# Side-chain swaps in an antibody against a plasmid stabilization protein

The target was a plasmid stabilization protein from an Acidobacteriota bacterium: MTRIAVRFHPEAEAEYLEALRWYRERSPMTAVRFEAEFSRSVEKIQQAPERWPRYLGDSRRFLLHQFPFEIVYQSSASLVLVLAVAHGHRRPGYWRGRV

The starting antibody Fv, numbered sequentially along each chain, was: VH: QVQLQESGPGLVKPSETLSLTCTVSGGSGNFFLQHGGWIRQPPGKGLEWIGSIYSSGFTVYNPSLKSRVTISVDTSKNQFSLKMNSMTAADTAVYYCARLGLWPVSDDSGGVTITLDYWGQGTLVTVSS VL: QSALTQPPSVSGAPGQRVAISCTGSSAYIGAGSDIHWYQQLPRTAPKLLIYGSNKRASGVPDRFSGSQSGTSASLVITGLQPEDEADYFCQSYDNSNLIFVFGTGTKVTVL

This is the structural model for those sequences.
Amino acid sequence: MTRIAVRFHPEAEAEYLEALRWYRERSPMTAVRFEAEFSRSVEKIQQAPERWPRYLGDSRRFLLHQFPFEIVYQSSASLVLVLAVAHGHRRPGYWRGRV
Amino acid sequence: QVQLQESGPGLVKPSETLSLTCTVSGGSGNFFLQHGGWIRQPPGKGLEWIGSIYSSGFTVYNPSLKSRVTISVDTSKNQFSLKMNSMTAADTAVYYCARLGLWPVSDDSGGVTITLDYWGQGTLVTVSS
Amino acid sequence: QSALTQPPSVSGAPGQRVAISCTGSSAYIGAGSDIHWYQQLPRTAPKLLIYGSNKRASGVPDRFSGSQSGTSASLVITGLQPEDEADYFCQSYDNSNLIFVFGTGTKVTVL
């Protein structure tokens, strides 16, 4: 049983940190809640990368429950690559140049 | 496997500042997602939370220690750091760093609960004249 | 003085059942709060034993169980083993003040 690795595209990492700063500036408690749900979402993807809905191209997406964000990723046998941490109002597929 | 290692001096003089560093290794390599905490335990006594730092850089401190504690992060080095000013003999303790696990509360209320899911081995800090 | 209170010690013979209580105010233990438990073997760092009030951490034997009701939580060890001799701490997180709270600790002695 090998735990699959999870890595982030630099722009996906930046999107997460920007969202987190936005919440922190308004409510530290909401920022902690965002961190908690995000961390759990990444763990769920890592545990079962093929469980979540397919999306554009070879990607899949995981929608957060309490926050208007989705995690766009693609996976192989050895790696989950997070391509975007996208706010729900972003244009679908804006991240495609990151592949 | 995530591993944490404390480093810093084992002896501090009264009134001086303690400075400890926690280096995180192993795991996924996504340090920017990691949250850290500092805990201490006087010899033969219970655990006392000192403070926490979240991936956002947000810090929270134990109110009884807040006036003399600073926790920081250096993401380029995968490190959390603790500074505690004005040390006294009462501050002699084993100091631990730990990684925080952030969870939705089990009752699905939208709240958060936090675990200390990985701990360093601890470092004894003695405050002595 | 701690916001979460545990008995200072409990003891039992091998094979017996011991229970450790953790009680506190509703700010730290009750609606919207989970209780976590840590085992600290002699001269070692604590390790996570139970999380989310009743879930065992990886590698923890099923003789350890946790529960929570009202402002009280309980850690139960059935089939007590000599290696269970350790200190046990409960812990919660106060969402309103963003504060960690540890229990006072319980020494389990195996007779």
């Amino acid at each position: 049983m090998t735990r699959i690795a999870v890595r982030f595209h630099p722009e996906a990492e930046a999107e997460y940190l920007e969202a987190l700063r936005w919440y922190r500036e308004r409510s530290p408690m909401t920022a902690v809640r965002f961190e908690a749900e995000f961390s759990r979402s990444v763990e769920k993807i890592q545990q079962a990368p093929e469980r979540w809905p397919r999306y554009l191209g070879d990607s899949r997406r995981f929608l957060l429950h309490q926050f208007p964000f989705e995690i766009v990723y693609q996976s192989s046998a050895s790696l989950v690559l997070v391509l975007a941490v996208a706010h729900g109002h972003r244009r679908p597929g804006y991240w495609r140049g990151r592949v | 496997q995530v591993q944490l290692q404390e480093s810093g001096p084992g002896l501090v003089k009264p009134s001086e500042t303690l400075s400890l560093t926690c280096t995180v290794s192993g795991g996924s390599g996504n340090f920017f997602l990691q949250h850290g905490g500092w805990i201490r335990q006087p010899p033969g006594k219970g655990l006392e939370w000192i403070g926490s730092i979240y991936s956002s850089g947000f810090t929270v401190y134990n109110p009884s220690l807040k006036s003399r504690v600073t926790i920081s992060v250096d993401t380029s080095k995968n490190q959390f750091s603790l500074k505690m000013n004005s040390m006294t003999a009462a501050d002699t303790a084993v100091y631990y760093c730990a990684r925080l696990g952030l969870w939705p509360v089990s009752d699905d209320s939208g709240g958060v609960t936090i675990t200390l899911d990985y701990w360093g081995q601890g470092t004894l800090v003695t405050v002595s004249s | 003085q701690s916001a979460l209170t545990q008995p200072p010690s409990v003891s039992g013979a091998p094979g017996q059942r011991v229970a450790i209580s953790c009680t506190g105010s509703s700010a730290y233990i009750g609606a919207g709060s989970d209780i976590h438990w840590y085992q600290q073997l002699p001269r070692t760092a604590p390790k996570l034993l139970i999380y989310g009030s009743n879930k065992r951490a990886s590698g923890v034997p099923d003789r350890f169980s946790g529960s929570q009701s009202g402002t009280s939580a309980s850690l139960v060890i059935t089939g007590l083993q000599p290696e269970d001799e350790a200190d046990y701490f409960c812990q919660s997180y106060d969402n309103s003040n963003l504060i960690f709270v540890f229990g006072t600790g319980t020494k389990v002695t195996v007779l």

The site was a mainly helical face of the target, running from Glu13 to Arg40, together with strand residues Val6 and Phe8. All three heavy-chain binding loops met it, while the light chain reached target Met29. Every structure and outcome here was computed rather than measured, with each design judged at its predicted interface.

1. Heavy-chain asparagine 30 was changed to tyrosine, and light-chain asparagine 95 to leucine. Asn30 had hydrogen-bonded to the target's Val6 backbone and rested on Phe8, while Asn95 only grazed Met29. Predicted affinity decreased. Both new side chains found nonpolar partners, Tyr30 on target Val6, Phe8 and Val42, and Leu95 on Met29 and Val32. That packing apparently did not repay the loss of hydrogen bonds at heavy-chain 30, 55 and 56.

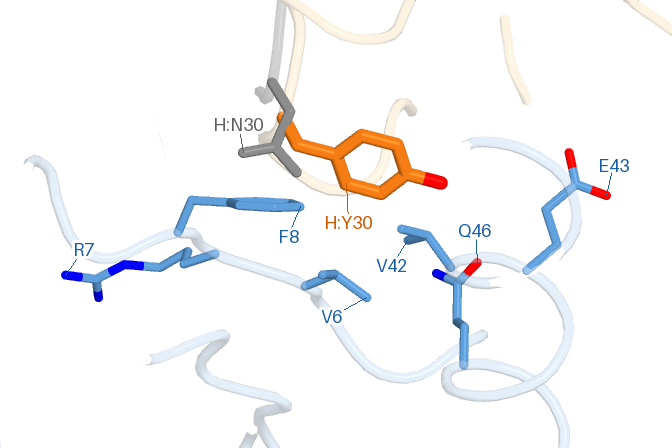
Heavy-chain asparagine 30 to tyrosine near target Val6, Phe8 and Val42, with the old side chain gray, the new one orange and target residues blue. The close-ups each come from a single predicted structure, whose polar contacts are dashed; only those that persist from model to model count as bonds in the text.

2. The starting design, still the running best, received heavy-chain histidine 35 to valine and aspartate 107 to glutamate. His35 had lain against target Glu35, and Asp107 had no lasting contact. The mutant was far less likely to bind, by the model. No reliable complex emerged, so contacts could not explain the result.

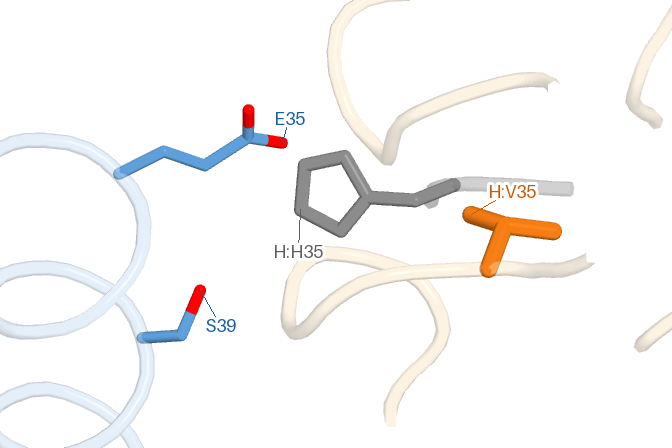
Heavy-chain histidine 35 to valine near target Glu35 and Ser39.

3. Heavy-chain phenylalanine 58, which sat on target Pro28, was changed to threonine. The swap was expected to reduce affinity. Thr58 merely brushed target Arg24, and heavy-chain Tyr54 lost its contact with Val32. A small polar side chain probably could not cover the proline as an aromatic ring had.

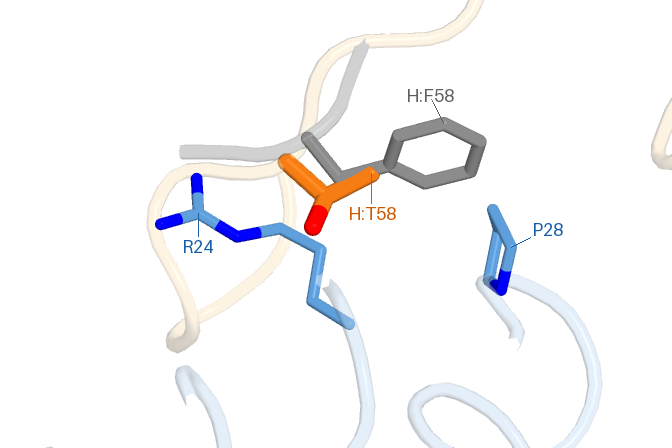
Heavy-chain phenylalanine 58 to threonine near target Arg24 and Pro28.

4. Heavy-chain leucine 102 to phenylalanine was paired with light-chain tyrosine 93 to arginine. Leu102 had nestled against target Glu35 and Ala36, its backbone bonded to Arg40, while Tyr93 had no stable partner. Predicted affinity fell sharply, and the placement of the antibody became uncertain. Either crowding against the helix or added positive charge near an arginine-rich face might have been responsible.

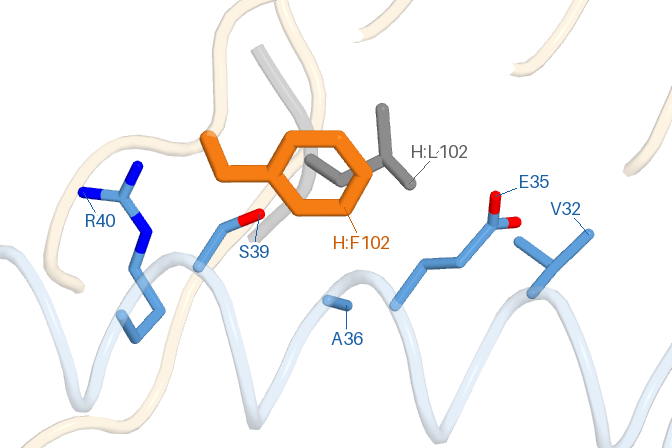
Heavy-chain leucine 102 to phenylalanine, overlaid on the earlier pose, near target Glu35, Ala36 and Arg40.

5. Heavy-chain phenylalanine 58 was changed to tryptophan, and tryptophan 103 to glutamate. The old rings had covered target Pro28 and Arg40, respectively. The pair was expected to reduce affinity greatly, and no dependable structure resulted. Glutamate could in principle pair with arginine, but it lacks a broad face to stack against it. The bulkier ring at 58 was equally suspect.

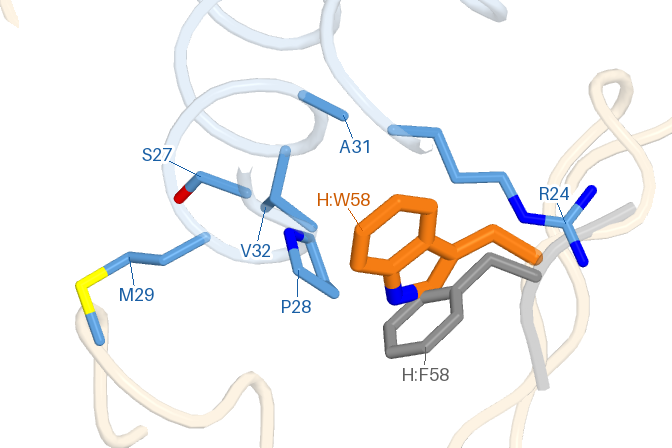
Heavy-chain phenylalanine 58 to tryptophan, overlaid on the earlier pose, near target Arg24, Pro28 and Val32.

6. This mutant combined heavy-chain phenylalanine 32 to leucine with light-chain asparagine 95 to aspartate. Phe32 had fitted among target Phe8, Glu13 and Tyr16, and Asn95 had skimmed Met29. By the model, binding became much less likely, with no clear arrangement of the partners. Thinning an aromatic cluster and putting a charge beside methionine were both plausible costs.

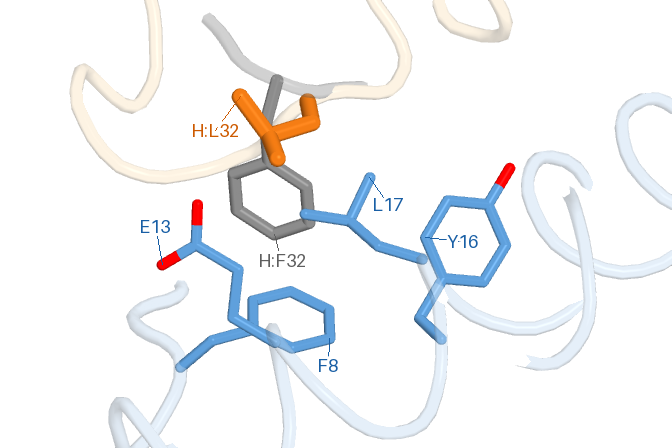
Heavy-chain phenylalanine 32 to leucine near target Phe8, Glu13 and Tyr16.

7. Heavy-chain glycine 110, whose backbone hydrogen-bonded to target Arg33, was changed to lysine. Predicted affinity was about the same, and the swap was not kept. The bond survived, presumably because it needed no particular side chain. Elsewhere, hydrogen bonds gained with target Arg24 and Gln66 seemed to offset those lost with Glu35 and Arg40.

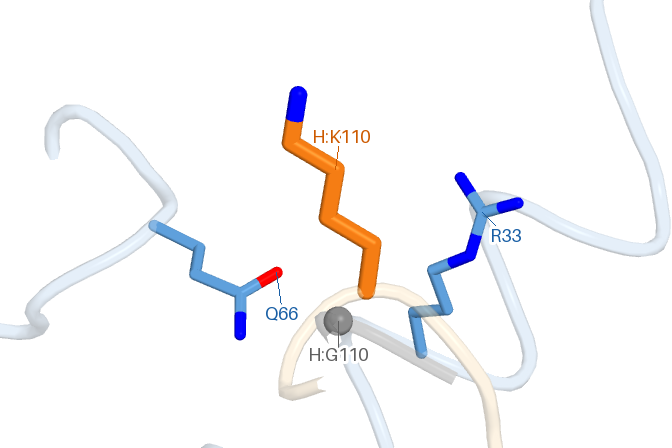
Heavy-chain glycine 110 to lysine near target Arg33 and Gln66.

8. Heavy-chain leucine 102, on target Glu35 and Ala36, was changed to methionine, and light-chain leucine 98, on Met29, to aspartate. A large drop in predicted affinity followed, and the complex could not be modelled with confidence. Aspartate is a poor partner for methionine, although the more flexible side chain at 102 may also have contributed.

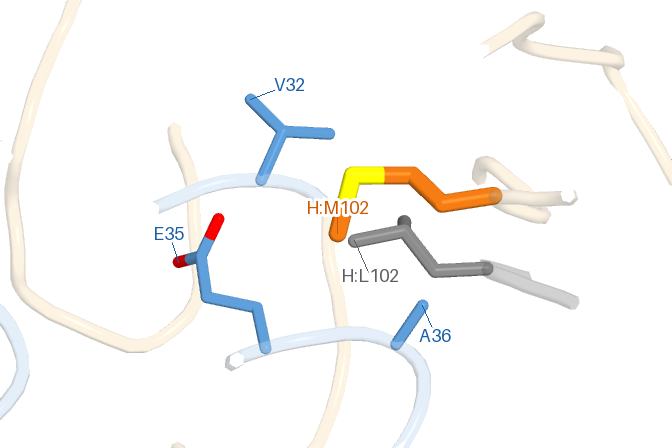
Heavy-chain leucine 102 to methionine near target Val32, Glu35 and Ala36.

9. Heavy-chain serine 55, which hydrogen-bonded to target Tyr16 and Glu35, was changed to glycine. The swap was expected to enhance affinity, and this mutant became the running best. Gly55 hardly met Glu35, and neighbouring contacts with target Leu20 and Arg24 also disappeared, but heavy-chain Leu33 reached Val42 and light-chain Leu98 reached Pro28. Glycine's small size and backbone freedom may have let the antibody settle better, though the contacts alone did not explain the gain.

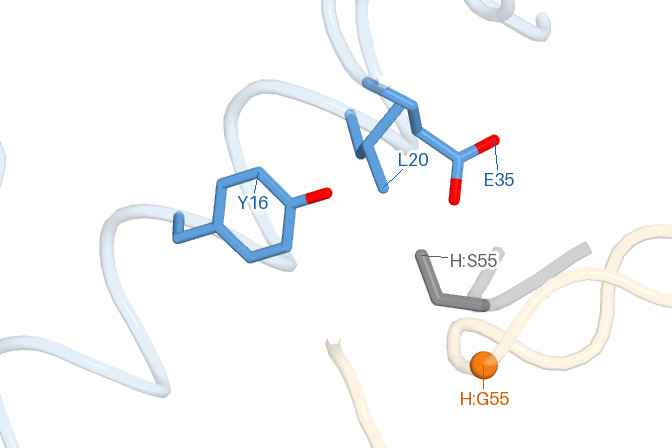
Heavy-chain serine 55 to glycine near target Tyr16, Leu20 and Glu35.

10. On the Gly55 design, heavy-chain serine 56 was changed to phenylalanine, and phenylalanine 58 to leucine. Ser56 had hydrogen-bonded to target Glu35, and Phe58 had leaned on Arg24. Predicted affinity decreased steeply. Leu58 lay against Arg24 and Pro28, but Phe56 scarcely reached Arg24, and heavy-chain Leu33 and Tyr54 each lost a contact. Trading a polar bond for a largely unused ring was one likely cost.

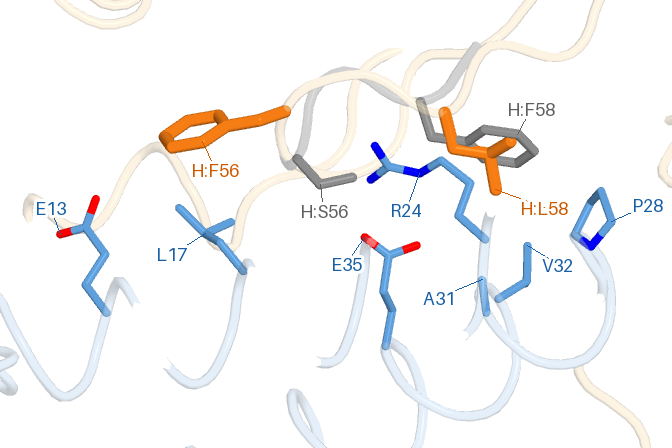
Heavy-chain serine 56 to phenylalanine and phenylalanine 58 to leucine near target Arg24, Pro28 and Glu35.

11. Heavy-chain tyrosine 54 and light-chain leucine 98 were each changed to proline. Tyr54 had contacted target Val32 and Glu35, and Leu98 had contacted Pro28 and Met29. The model made this mutant far less likely to bind and gave it no settled position. Proline shortens a side chain's reach and restricts the backbone, so either loop may have been distorted.

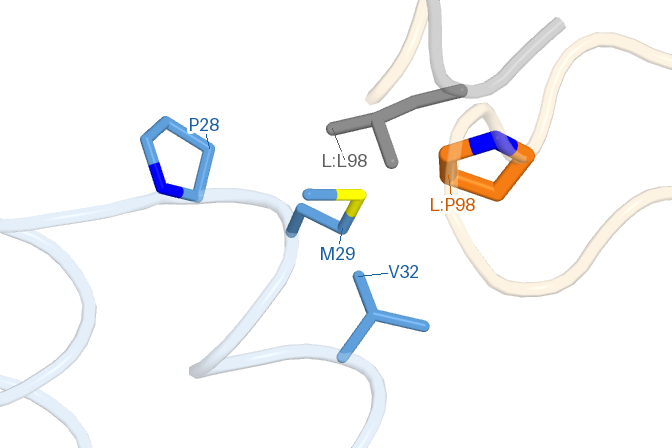
Light-chain leucine 98 to proline, overlaid on the earlier pose, near target Pro28, Met29 and Val32.

12. Heavy-chain histidine 35 to glycine accompanied leucine 102 to threonine. His35 had only grazed target Glu35 and Ser39, whereas Leu102 still engaged Glu35, Ala36 and Arg40. These swaps were expected to reduce affinity severely, and the predicted complex was unreliable. Shrinking both residues may have left a gap over the helix.

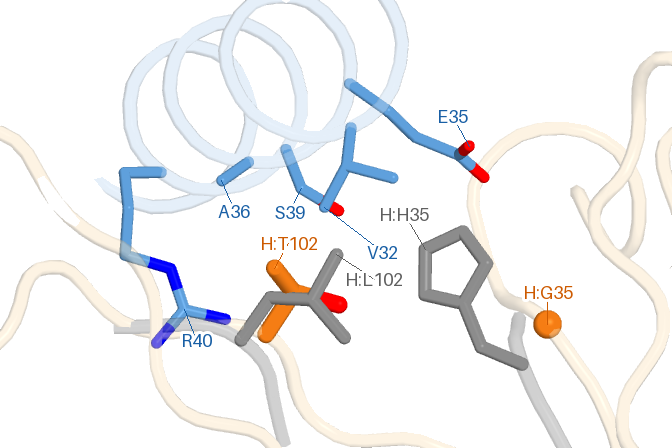
Heavy-chain histidine 35 to glycine and leucine 102 to threonine near target Glu35, Ala36, Ser39 and Arg40.

13. Light-chain tyrosine 93 was changed to phenylalanine, and asparagine 95 to leucine. The old residues had made only glancing contacts, with target Val32 and Met29 respectively. Predicted affinity increased, and both swaps joined the running best. Phe93 had no consistent contact, while Leu95 spread over Met29, Val32 and Arg33, and light-chain Leu98 left Met29. Leucine suited this largely nonpolar patch, although its contribution was not isolated. The result suggested that Tyr30 had been the liability in mutant 1.

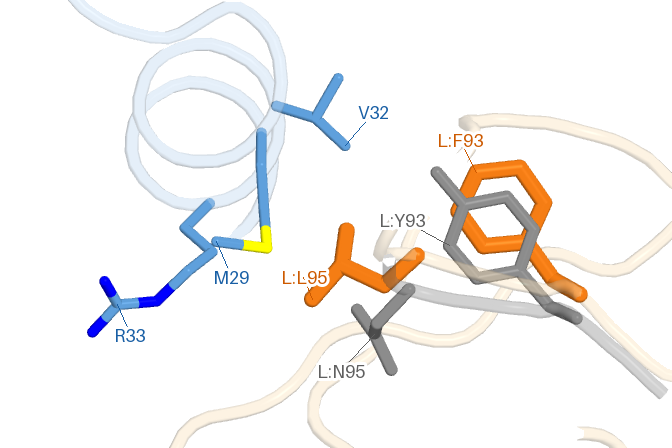
Light-chain tyrosine 93 to phenylalanine and asparagine 95 to leucine near target Met29, Val32 and Arg33.

14. Heavy-chain histidine 35 to valine was combined with serine 56 to aspartate. His35 had brushed target Glu35 and Ser39, and Ser56 now hydrogen-bonded to Arg24. The mutant was more likely to bind, by the model, and became the running best. Asp56 formed a salt bridge with target Arg24 and lay against Leu20 and Arg21, while Val35 stayed marginal. Heavy-chain Phe32, Tyr54 and Gly55 also gained contacts, though light-chain Leu95 left Arg33. Charge pairing probably helped, but neither swap was tried alone. Valine's acceptance here pointed to Glu107 or the different background as the problem in mutant 2.

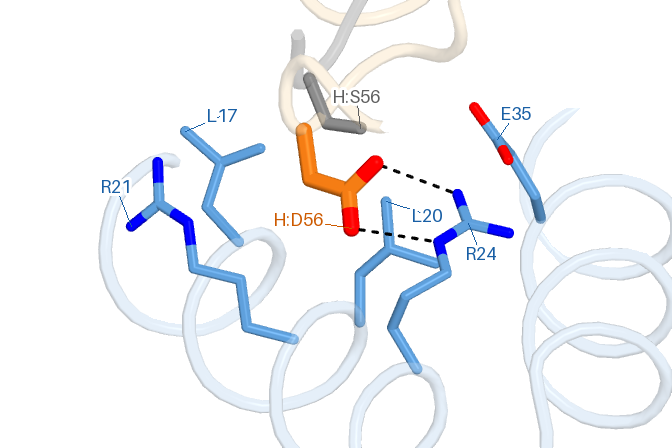
Heavy-chain serine 56 to aspartate near target Leu20, Arg21 and Arg24.

15. Heavy-chain asparagine 30 was changed to tyrosine, and phenylalanine 58 to leucine. Asn30 had held target Val6 and Phe8, and Phe58 had spanned Arg24 and Pro28. Predicted affinity dropped markedly. Tyr30 found no lasting partner, Leu58 kept only Arg24, and contacts with target Leu17, Arg21 and Ala36 were lost. Giving up both a backbone hydrogen bond and the cover on Pro28 probably loosened the fit.

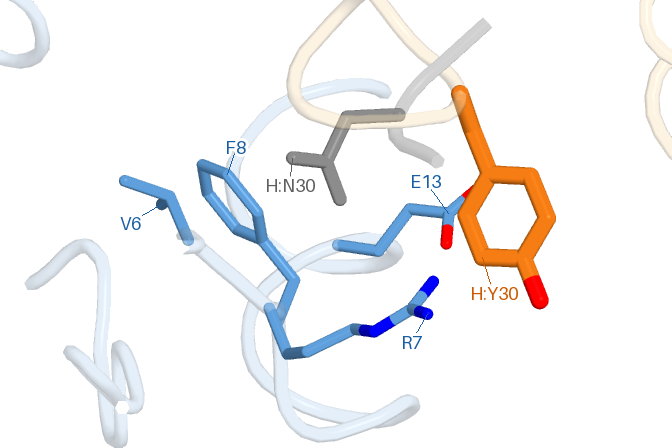
Heavy-chain asparagine 30 to tyrosine near target Val6, Arg7 and Phe8.

16. Heavy-chain glycine 110, still bonded through its backbone to target Arg33, was changed to tyrosine. The swap was expected to leave affinity essentially unchanged and was not kept. Tyr110 made only slight contact with Arg33 and lost the hydrogen bond, which suggested that this position contributed little.

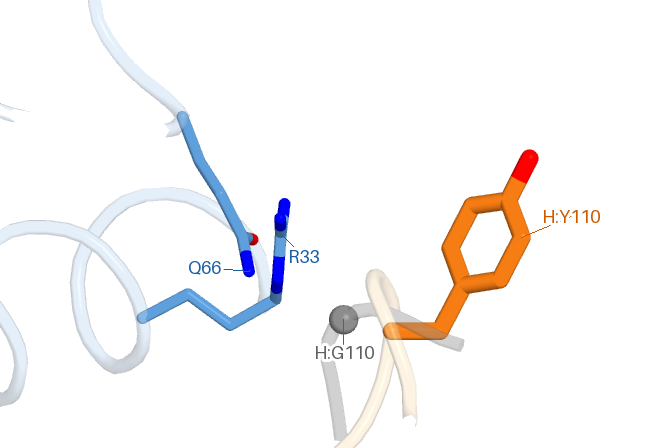
Heavy-chain glycine 110 to tyrosine near target Arg33 and Gln66.

The best design overall was mutant 14, carrying heavy-chain Val35, Gly55 and Asp56 with light-chain Phe93 and Leu95. Its interface was modelled with confidence, and its predicted affinity was far above that of the start.

Its sequence was: VH: QVQLQESGPGLVKPSETLSLTCTVSGGSGNFFLQVGGWIRQPPGKGLEWIGSIYGDGFTVYNPSLKSRVTISVDTSKNQFSLKMNSMTAADTAVYYCARLGLWPVSDDSGGVTITLDYWGQGTLVTVSS VL: QSALTQPPSVSGAPGQRVAISCTGSSAYIGAGSDIHWYQQLPRTAPKLLIYGSNKRASGVPDRFSGSQSGTSASLVITGLQPEDEADYFCQSFDLSNLIFVFGTGTKVTVL

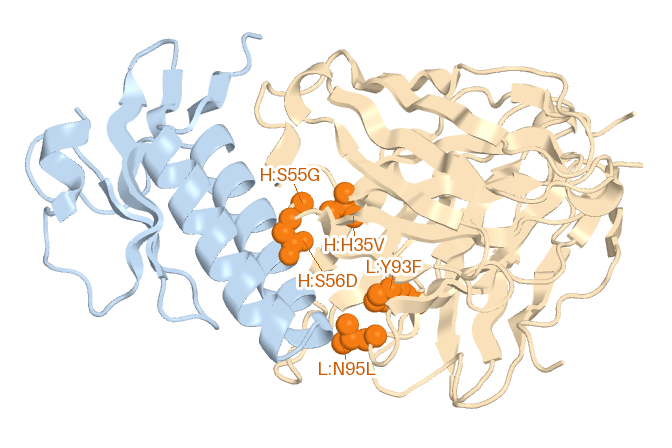
The whole final complex, with the target pale blue, the antibody pale orange and the side chains that differ from the start as orange spheres.

For this target, the predictions favored nonpolar packing along the helical face, held by a few polar contacts. In the heavy chain, that meant asparagine at 30 for the target's Val6 backbone, and Phe32 and Leu33 against target Phe8 and Tyr16. Around target Arg24, Pro28 and Glu35, it meant aromatic rings at 54 and 58, glycine at 55 and aspartate at 56. Heavy-chain Leu102, Trp103, Pro104 and Val112 covered the target from Val32 to Arg40, while light-chain leucines at 95 and 98 suited Pro28, Met29 and Val32.

The predictions disfavored shrinking heavy-chain Phe58, and larger side chains at heavy-chain 110 brought no gain. On the weaker evidence of paired swaps, they also argued against replacing heavy-chain Asn30 or Leu102, removing other contacting aromatic rings, putting proline at heavy-chain 54 or light-chain 98, and placing acidic residues beside target Met29.